# Mutating an antibody Fv against adenine phosphoribosyltransferase

The surface this Fv covers is a stretch of β-strands rich in hydrophobic side chains, bordered by acidic residues and a helix that contributes an arginine. It belongs to an adenine phosphoribosyltransferase from a marine sediment metagenome, and the sequence may be just one domain of the protein.

Target: MLLKGEKVLLFDDLLATGGTAKAAVNLIEKAGGIVKGIAFVIELTGSLNGRKKLKDYKVISLLEIPVEE

Starting Fv: VH: QVQLQQSGAELVKPGASVKISCKASGYTFTYPVSNWVKQRPGKGLEWIGQILHYYDITNYNGKFKGKATLTADKSSSTAYMQFSSLTSEDSAVYFCARLVLIGLELSEYWGQGTTLTVSS VL: DIQMTQTTSSLSASLGDRVSISCRASQDVDHYFNWYQQKPDGTVKLLIHYADDLLSGVPSRFSGSGFGTDYSLTITNLEQEDIATYFCQQYYRYPYTFGAGTKLEIK

Folding the sequences together gives this model.
């Protein structure tokens, strides 16, 4: 149960387009939570820019892998 | 207190192979990423490659493909870099660096460096 | 390969000064950019990741800025412990590359 105003850290294995992470953030905020940051093990970059979908949040990635079209 | 301890200095002849180790102590990391860096005296830093321990993902600078091999032992928190066919151009200080995430705090720890001298 | 150019190889300043160290990438690195400090004893430390995010334990007198190809490290209120060589690094594309470094000395 998420209490209103509760601070949440979101962790996932992969950032590609950012759709999954954005959906998770939206659900947390709808429940009254405050997303303090989002962390990923792997971020796909280059032809993908999922970080833009999450521009309003602190995003941290351990490994950035550039991908080609 | 987190520390990366690298294996000691190596003095070897051309054509030899060496294996440099880099062990973490004081903390166990879930998703360690190790990067290896070369520094010759009075020179800048040159990236050799990286290994994401959990997934065994390796990426190399093309200059070091076939020269360096990166491995990791997840159970001992130790990363290894093996060099082959050494020449005098390989004489340098070699660093391991470990990027970790604890909560949302990103930290990067560096080993003390390992001096490799390739001399006839 | 993306070249990282630090045009200033050495910089001399006084205690309490404000200095800026510049770094230019040969192509857009989209904020995937770090600053490193190497002390005279050889010790290396990541100061700033993702262009402007200060790592924990790094004094707030350090800051990073920039976008695209042009990035800067600013140090205010210089202290004796800031004597070091500062390297920029991009991690946008393989191979990751470093600038040649800027050596900071305190007069």
């Amino acid at each position: 149960m998420l209490l209103k105003g509760e601070k949440v850290l979101l962790f996932d294995d992969l950032l590609a387009t950012g759709g999954t992470a954005k959906a998770a953030v939206n659900l947390i905020e709808k429940a009254g939570g405050i997303v303090k940051g989002i962390a990923f093990v792997i971020e796909l970059t280059g032809s993908l820019n999922g970080r833009k979908k999450l521009k309003d949040y602190k995003v941290i990635s351990l490994l950035e892998i550039p991908v080609e079209e | 207190q987190v520390q990366l301890q690298q294996s000691g200095a190596e003095l070897v002849k051309p054509g030899a192979s060496v294996k440099i180790s880099c062990k973490a102590s004081g903390y166990t990391f879930t998703y360690p990423v190790s990067n290896w860096v070369k520094q010759r005296p009075g020179k800048g830093l040159e990236w050799i490659g990286q290994i994401l321990h959990y997934y065994d993902i390796t990426n190399y600078n093309g200059k070091f493909k076939g020269k360096a091999t990166l491995t990791a032992d997840k159970s001992s928190s130790t990363a290894y870099m093996q060099f082959s066919s050494l020449t005098s151009e390989d004489s340098a200080v070699y660093f391991c660096a470990r990027l970790v995430l604890i909560g949302l705090e990103l930290s990067e720890y560096w080993g003390q460096g390992t001096t490799l001298t390739v001399s006839s | 390969d993306i070249q990282m150019t630090q045009t200033t190889s050495s910089l001399s300043a006084s205690l309490g000064d404000r200095v800026s160290i510049s770094c230019r990438a040969s192509q857009d690195v989209d904020h995937y950019f770090n600053w490193y400090q190497q002390k005279p004893d050889g010790t290396v430390k990541l100061l700033i990741h993702y262009a402007d995010d200060l790592l924990s334990g790094v004094p707030s007198r350090f800051s990073g800025s920039g976008f695209g190809t042009d990035y800067s490290l600013t140090i205010t209120n210089l202290e004796q412990e800031d004597i070091a060589t500062y390297f920029c690094q991009q991690y946008y594309r393989y191979p990751y590359t470093f600038g040649a470094g800027t050596k900071l000395e305190i007069k």

Binder residues carry a VH or VL prefix, and numbering runs sequentially along each chain, not by an antibody scheme. At the start, VH covers the hydrophobic patch, including target F11, V41, I60, L62 and L63, while VL meets the polar border around target E43, R51, E64 and E68. The structures and all effects on binding are a prediction model's presumably reasonable guesses, not measurements.

## VH Y55K with VL Y91R

This pair is predicted to be neutral relative to the starting design, which remains the current lead. VH Y55 hydrogen-bonds to target D13, but lysine finds no lasting partner. VL Y91 rests against target E64, which arginine only grazes. Placing a positive charge near a carboxylate evidently does not guarantee a salt bridge.

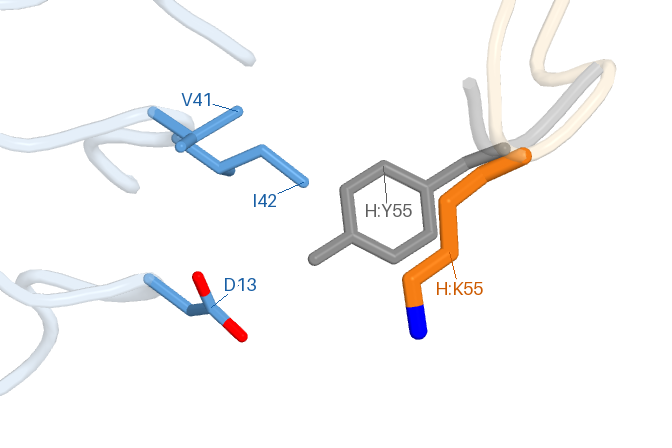
VH Y55K near target D13, V41 and I42, with the old side chain gray, the new one orange and target residues blue. Throughout, dashed lines are the polar contacts of just the one model drawn; the discussion ignores those that don't recur across predictions.

## VH L52Q/Y55T

Predicted affinity falls with VH L52Q/Y55T. In the current lead, VH L52 in CDR-H2 sits against target V41, I42 and L63, and VH Y55 bonds to target D13. The variant cannot be placed reliably, so its contacts are unknown. A polar amide plausibly suits that greasy patch poorly, though the two mutations are not separated.

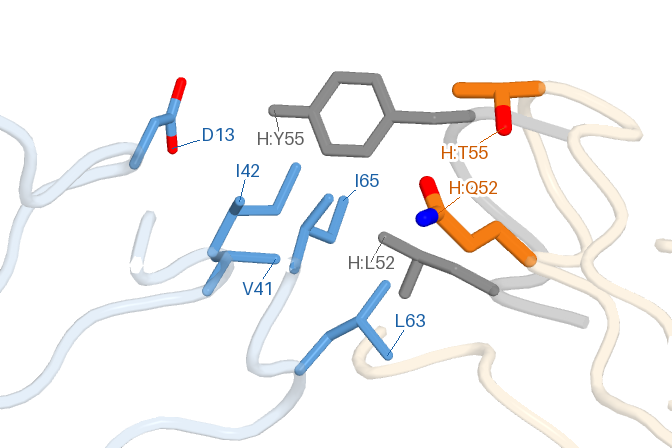
VH L52Q/Y55T overlaid on the earlier pose, with target D13, V41, I42, L63 and I65.

## VL Y50W/Y91W

VL Y50W/Y91W is predicted to bind much more weakly. The tyrosines lie against target R51 and E64, respectively, and the tryptophan version yields no trustworthy binding geometry. The larger rings may crowd this polar border, but either could be responsible.

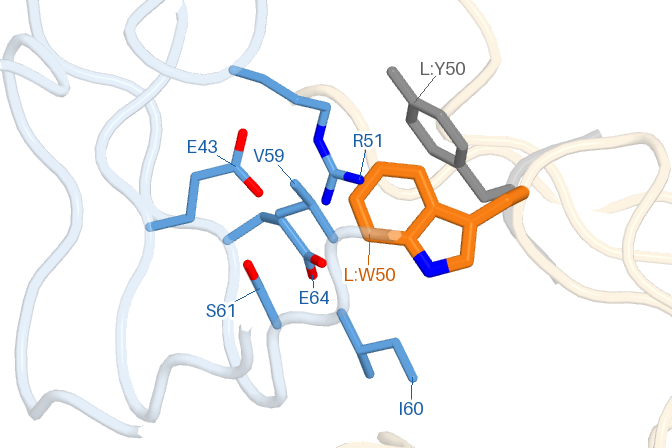
VL Y50W overlaid on the earlier pose, with target residues including E43, R51 and E64.

## VL Y50H/Y96V

The combination VL Y50H/Y96V is computed to be strongly unfavorable. It replaces both the ring beside target R51 and the CDR-L3 tyrosine that hydrogen-bonds to the backbone of target E64. Valine cannot supply that bond or fill the same space, although the modelled complex is too uncertain to show what happens instead.

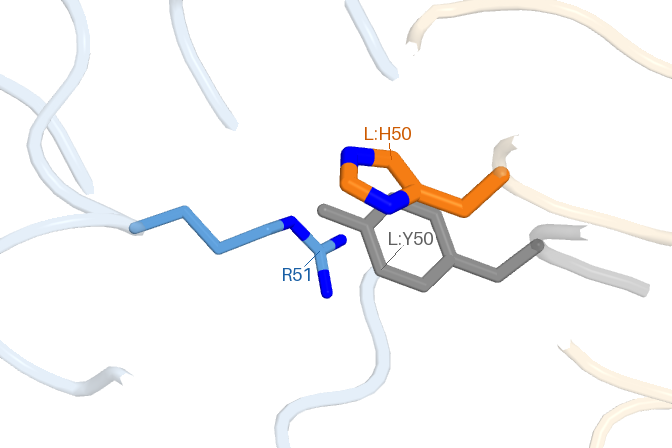
VL Y50H beside target R51.

## VL Y96L

On its own, VL Y96L makes predicted affinity fall sharply. Leucine has neither the aromatic ring nor the hydroxyl to reach the target E64 backbone, and again no dependable pose emerges. This position seems to dislike branched aliphatic side chains, which could also account for the preceding variant.

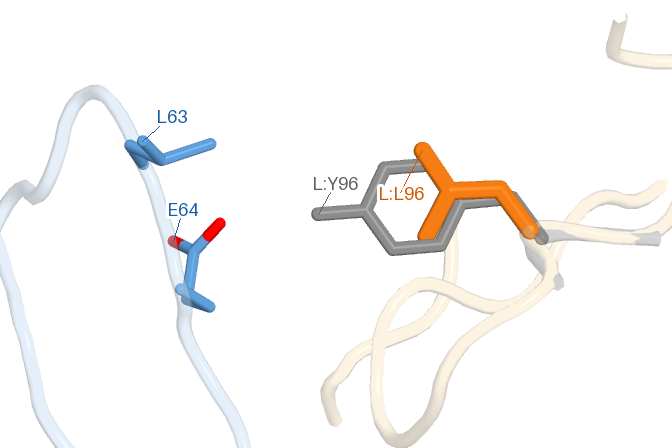
VL Y96L overlaid on the earlier pose, near target L63 and E64.

## VH P32A

VH P32A is predicted to bind better and becomes the current lead. The CDR-H1 proline has no stable contact with the target, and alanine only brushes target L62.

The larger changes lie elsewhere. VH Y55 now meets target V41, VH L106 reaches target L62, and VL Y92 touches target G46. Meanwhile, VH Q50 leaves target L63, and VH L101 leaves target A39 and I60. Removing proline's backbone constraint may let the loops settle differently.

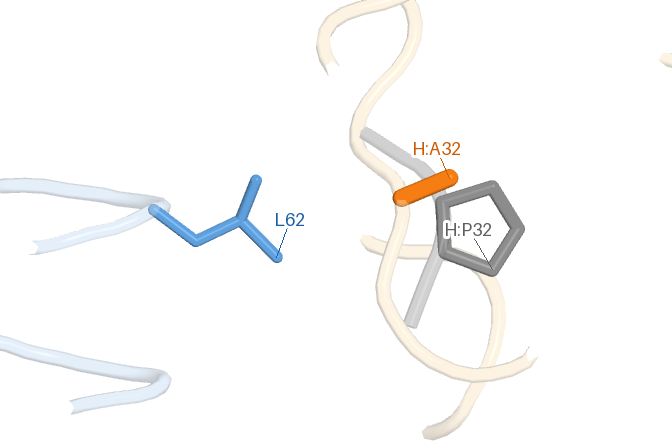
VH P32A next to target L62.

## VH Y31F with VL Y94K

Added to VH P32A, these mutations leave predicted affinity about the same and are not kept. Phenylalanine covers target F11 and V41 as tyrosine does, suggesting that the ring is what matters. VL K94 trades packing against target P66 for a hydrogen bond to the target E64 backbone. Losses elsewhere, including the bond from VL Y32 to target R51, may offset any gain.

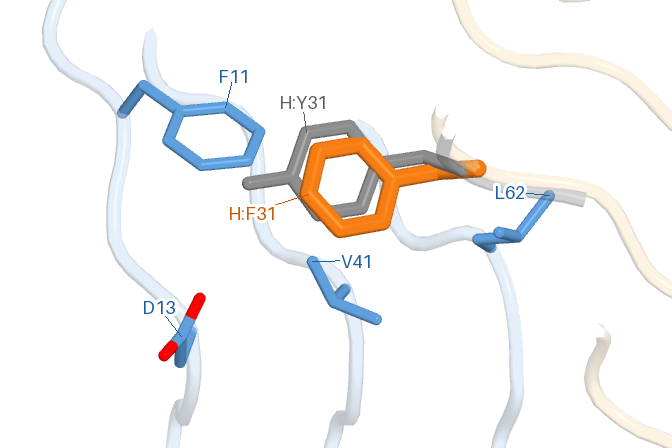
VH Y31F among target F11, D13, V41 and L62.

## VH Y54G with VL Y96H

Predicted affinity rises with this pair, and both mutations join VH P32A in the current lead. VH position 54 makes no persistent target contact as either tyrosine or glycine. VL H96 gives up the hydrogen bond to the target E64 backbone, which VL Y94 now makes instead, and VL Y92 leaves target G46.

A direct bond from VL position 96 therefore looks dispensable. Since tyrosine and histidine both fare better than leucine, a flat, polar ring may help to shape CDR-L3.

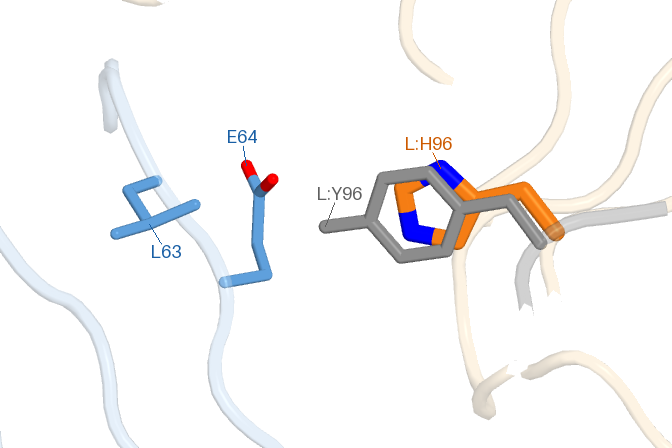
VL Y96H near target L63 and E64.

## VH A32P/G54Y

The double reversion VH A32P/G54Y is predicted to be neutral, so the current lead stands. Proline loses alanine's light touch on target L62, the restored tyrosine stays off the target, and VH L101 and L104 pick up target I60.

This is a useful control, because the variant differs from the start only by VL Y96H. The histidine thus appears sufficient for the predicted gain, with the two VH mutations together adding little once it is present.

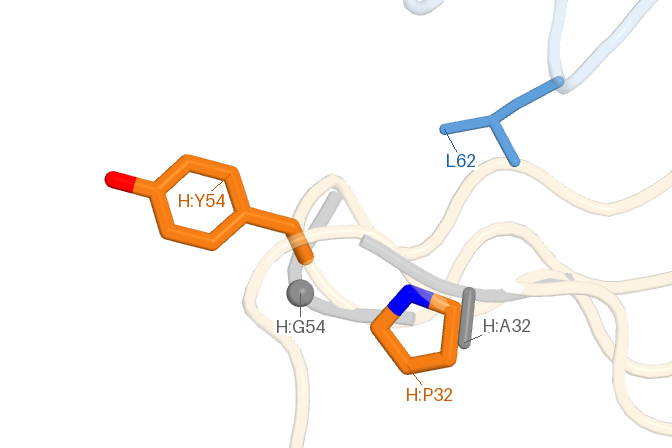
VH A32P/G54Y with target L62.

## VH Y31F with VL Y91L

This variant is predicted to bind far worse than the current lead. VH F31 retains target F11 and V41, whereas VL L91 barely reaches target E64, against which the tyrosine lies. VH Y31F was part of a neutral pair earlier, so suspicion falls on VL Y91L, though it is not isolated. Arginine also made little contact here and was tolerated, so leucine's purely nonpolar character beside a carboxylate may be the trouble.

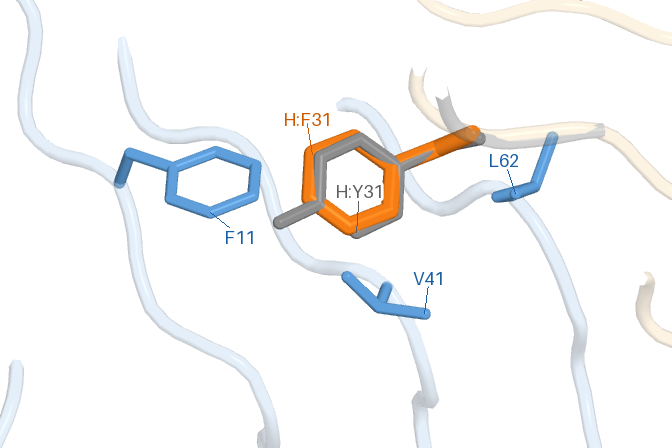
VH Y31F with target F11, V41 and L62.

## VH G103S

Predicted affinity hardly moves with VH G103S, and glycine stays. The glycine skims target A39, while serine holds no consistent contact. This spot in CDR-H3 seems to accept a small side chain without using it.

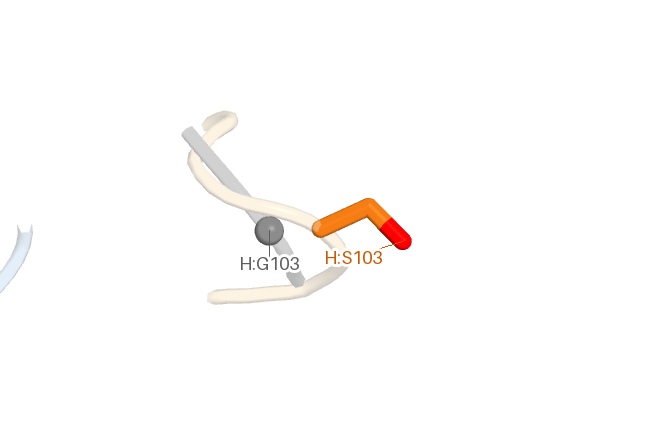
VH G103S, with no target residue close enough to be drawn.

## VH L99E

VH L99E is predicted to be deleterious. Glutamate still lies against target L62, as leucine does, but putting a charge on a hydrophobic surface probably carries a desolvation cost. The salt bridge between VL R93 and target E68 also disappears, and a new contact from VH L101 to target I60 apparently does not compensate.

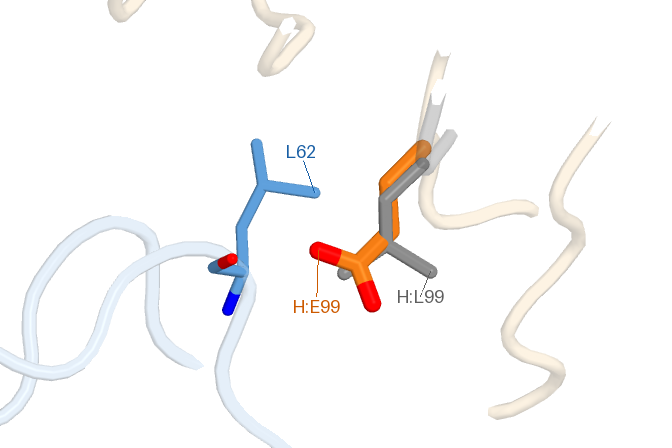
VH L99E beside target L62.

## VH V100L

The mutation VH V100L is computed to make little difference and is not carried forward. Both side chains make only glancing contact with target L62, so the extra carbon seems to bury nothing useful.

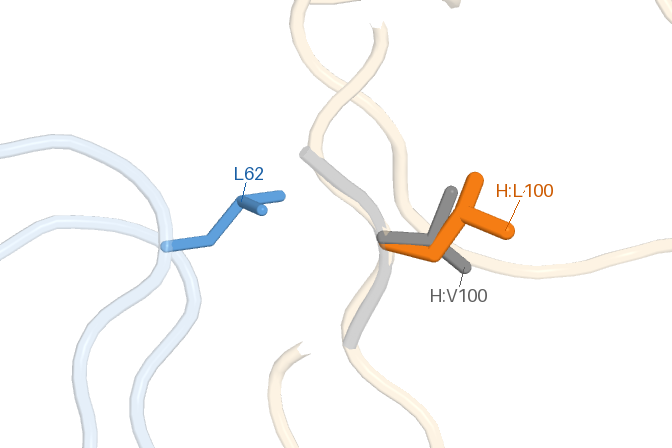
VH V100L near target L62.

## VH V100A with VL Y91T

With these two mutations, the Fv is predicted to bind more weakly. VH A100 grazes target L62 much as valine does. VL T91 replaces ring packing on target E64 with a hydrogen bond, but VL Y32 loses its bond to target R51, and VH L104 slips off target G37 and I38. The new bond and added packing elsewhere presumably fail to cover these losses, though neither mutation can be blamed alone.

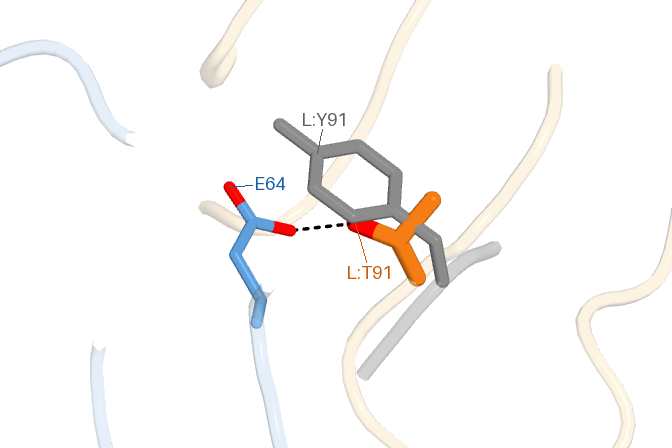
VL Y91T beside target E64.

## VH L104F with VL Y94L

This pair is predicted to be neutral, leaving the current lead in place. VH F104 keeps target L9 and A39 while exchanging target G37 and I38 for L10 and F11, one largely nonpolar footprint for another. VL L94 stays against target P66 but cannot bond to the target E64 backbone. Either both changes are mild or they cancel.

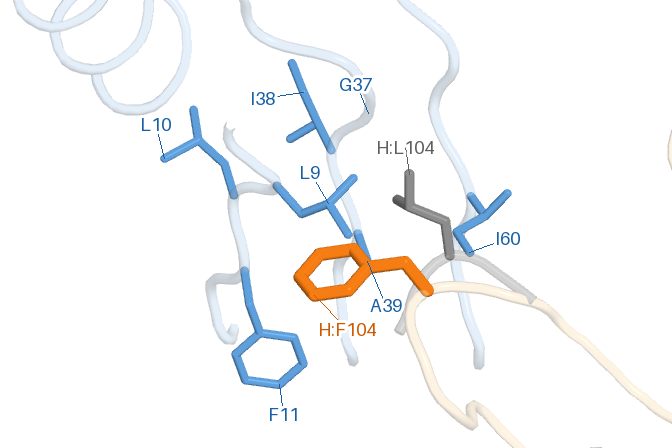
VH L104F among target L9, L10, F11, G37, I38, A39 and I60.

## VL Y50G

VL Y50G is predicted to bind about as well as the current lead and is not adopted. Removing the ring ends its contact with target R51, while VH L101 gains target I60. The tyrosine seems to contribute little in this background, which cautions against blaming its loss for the earlier double mutants.

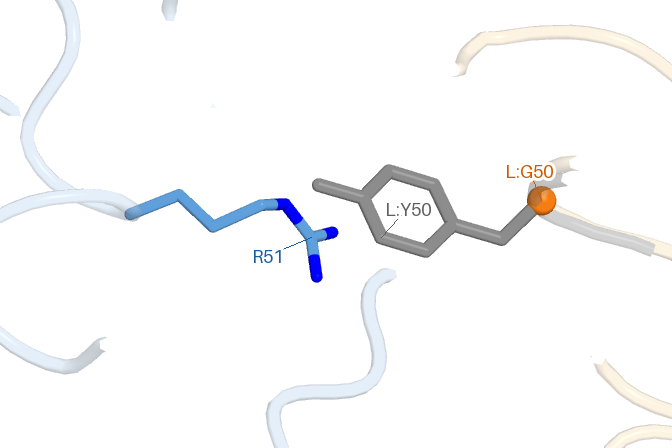
VL Y50G near target R51.

## The resulting design and what the target wants

The best design carries VH P32A/Y54G and VL Y96H. It is predicted to bind much more tightly than the start, with moderate confidence in the modelled interface.

Final Fv: VH: QVQLQQSGAELVKPGASVKISCKASGYTFTYAVSNWVKQRPGKGLEWIGQILHGYDITNYNGKFKGKATLTADKSSSTAYMQFSSLTSEDSAVYFCARLVLIGLELSEYWGQGTTLTVSS VL: DIQMTQTTSSLSASLGDRVSISCRASQDVDHYFNWYQQKPDGTVKLLIHYADDLLSGVPSRFSGSGFGTDYSLTITNLEQEDIATYFCQQYYRYPHTFGAGTKLEIK

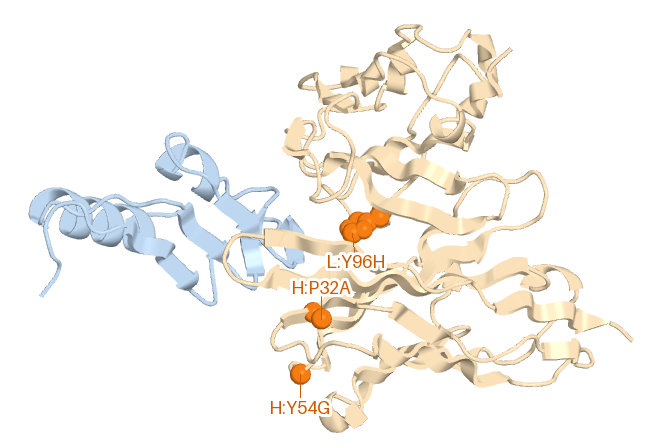
The whole final complex, with the target pale blue, the binder pale orange, and VH P32A/Y54G and VL Y96H as orange spheres.

On the VH side, the predictions favor a nonpolar cover for the target's strands. That means an aromatic ring at VH 31 over target F11 and V41, VH L52 against target V41, I42 and L63, and VH V33, L99, L101 and L106 around target L62. VH 104 appears to accept leucine or phenylalanine near target L9 and A39.

On the VL side, they favor polar aromatics. VL Y32 bonds to target E43 and R51, and VL R93 pairs with target E68, although neither is tested by mutation. VL Y91 and Y94 engage target E64, with VL Y94 also covering target P66. Histidine at VL 96 is the best-supported improvement, despite having no stable target contact.

The predictions argue against a negative charge at VH 99 and leucine at VL 96. On the weaker evidence of paired mutations, they also disfavor glutamine at VH 52, valine at VL 96, and tryptophan, leucine or threonine at VL 91.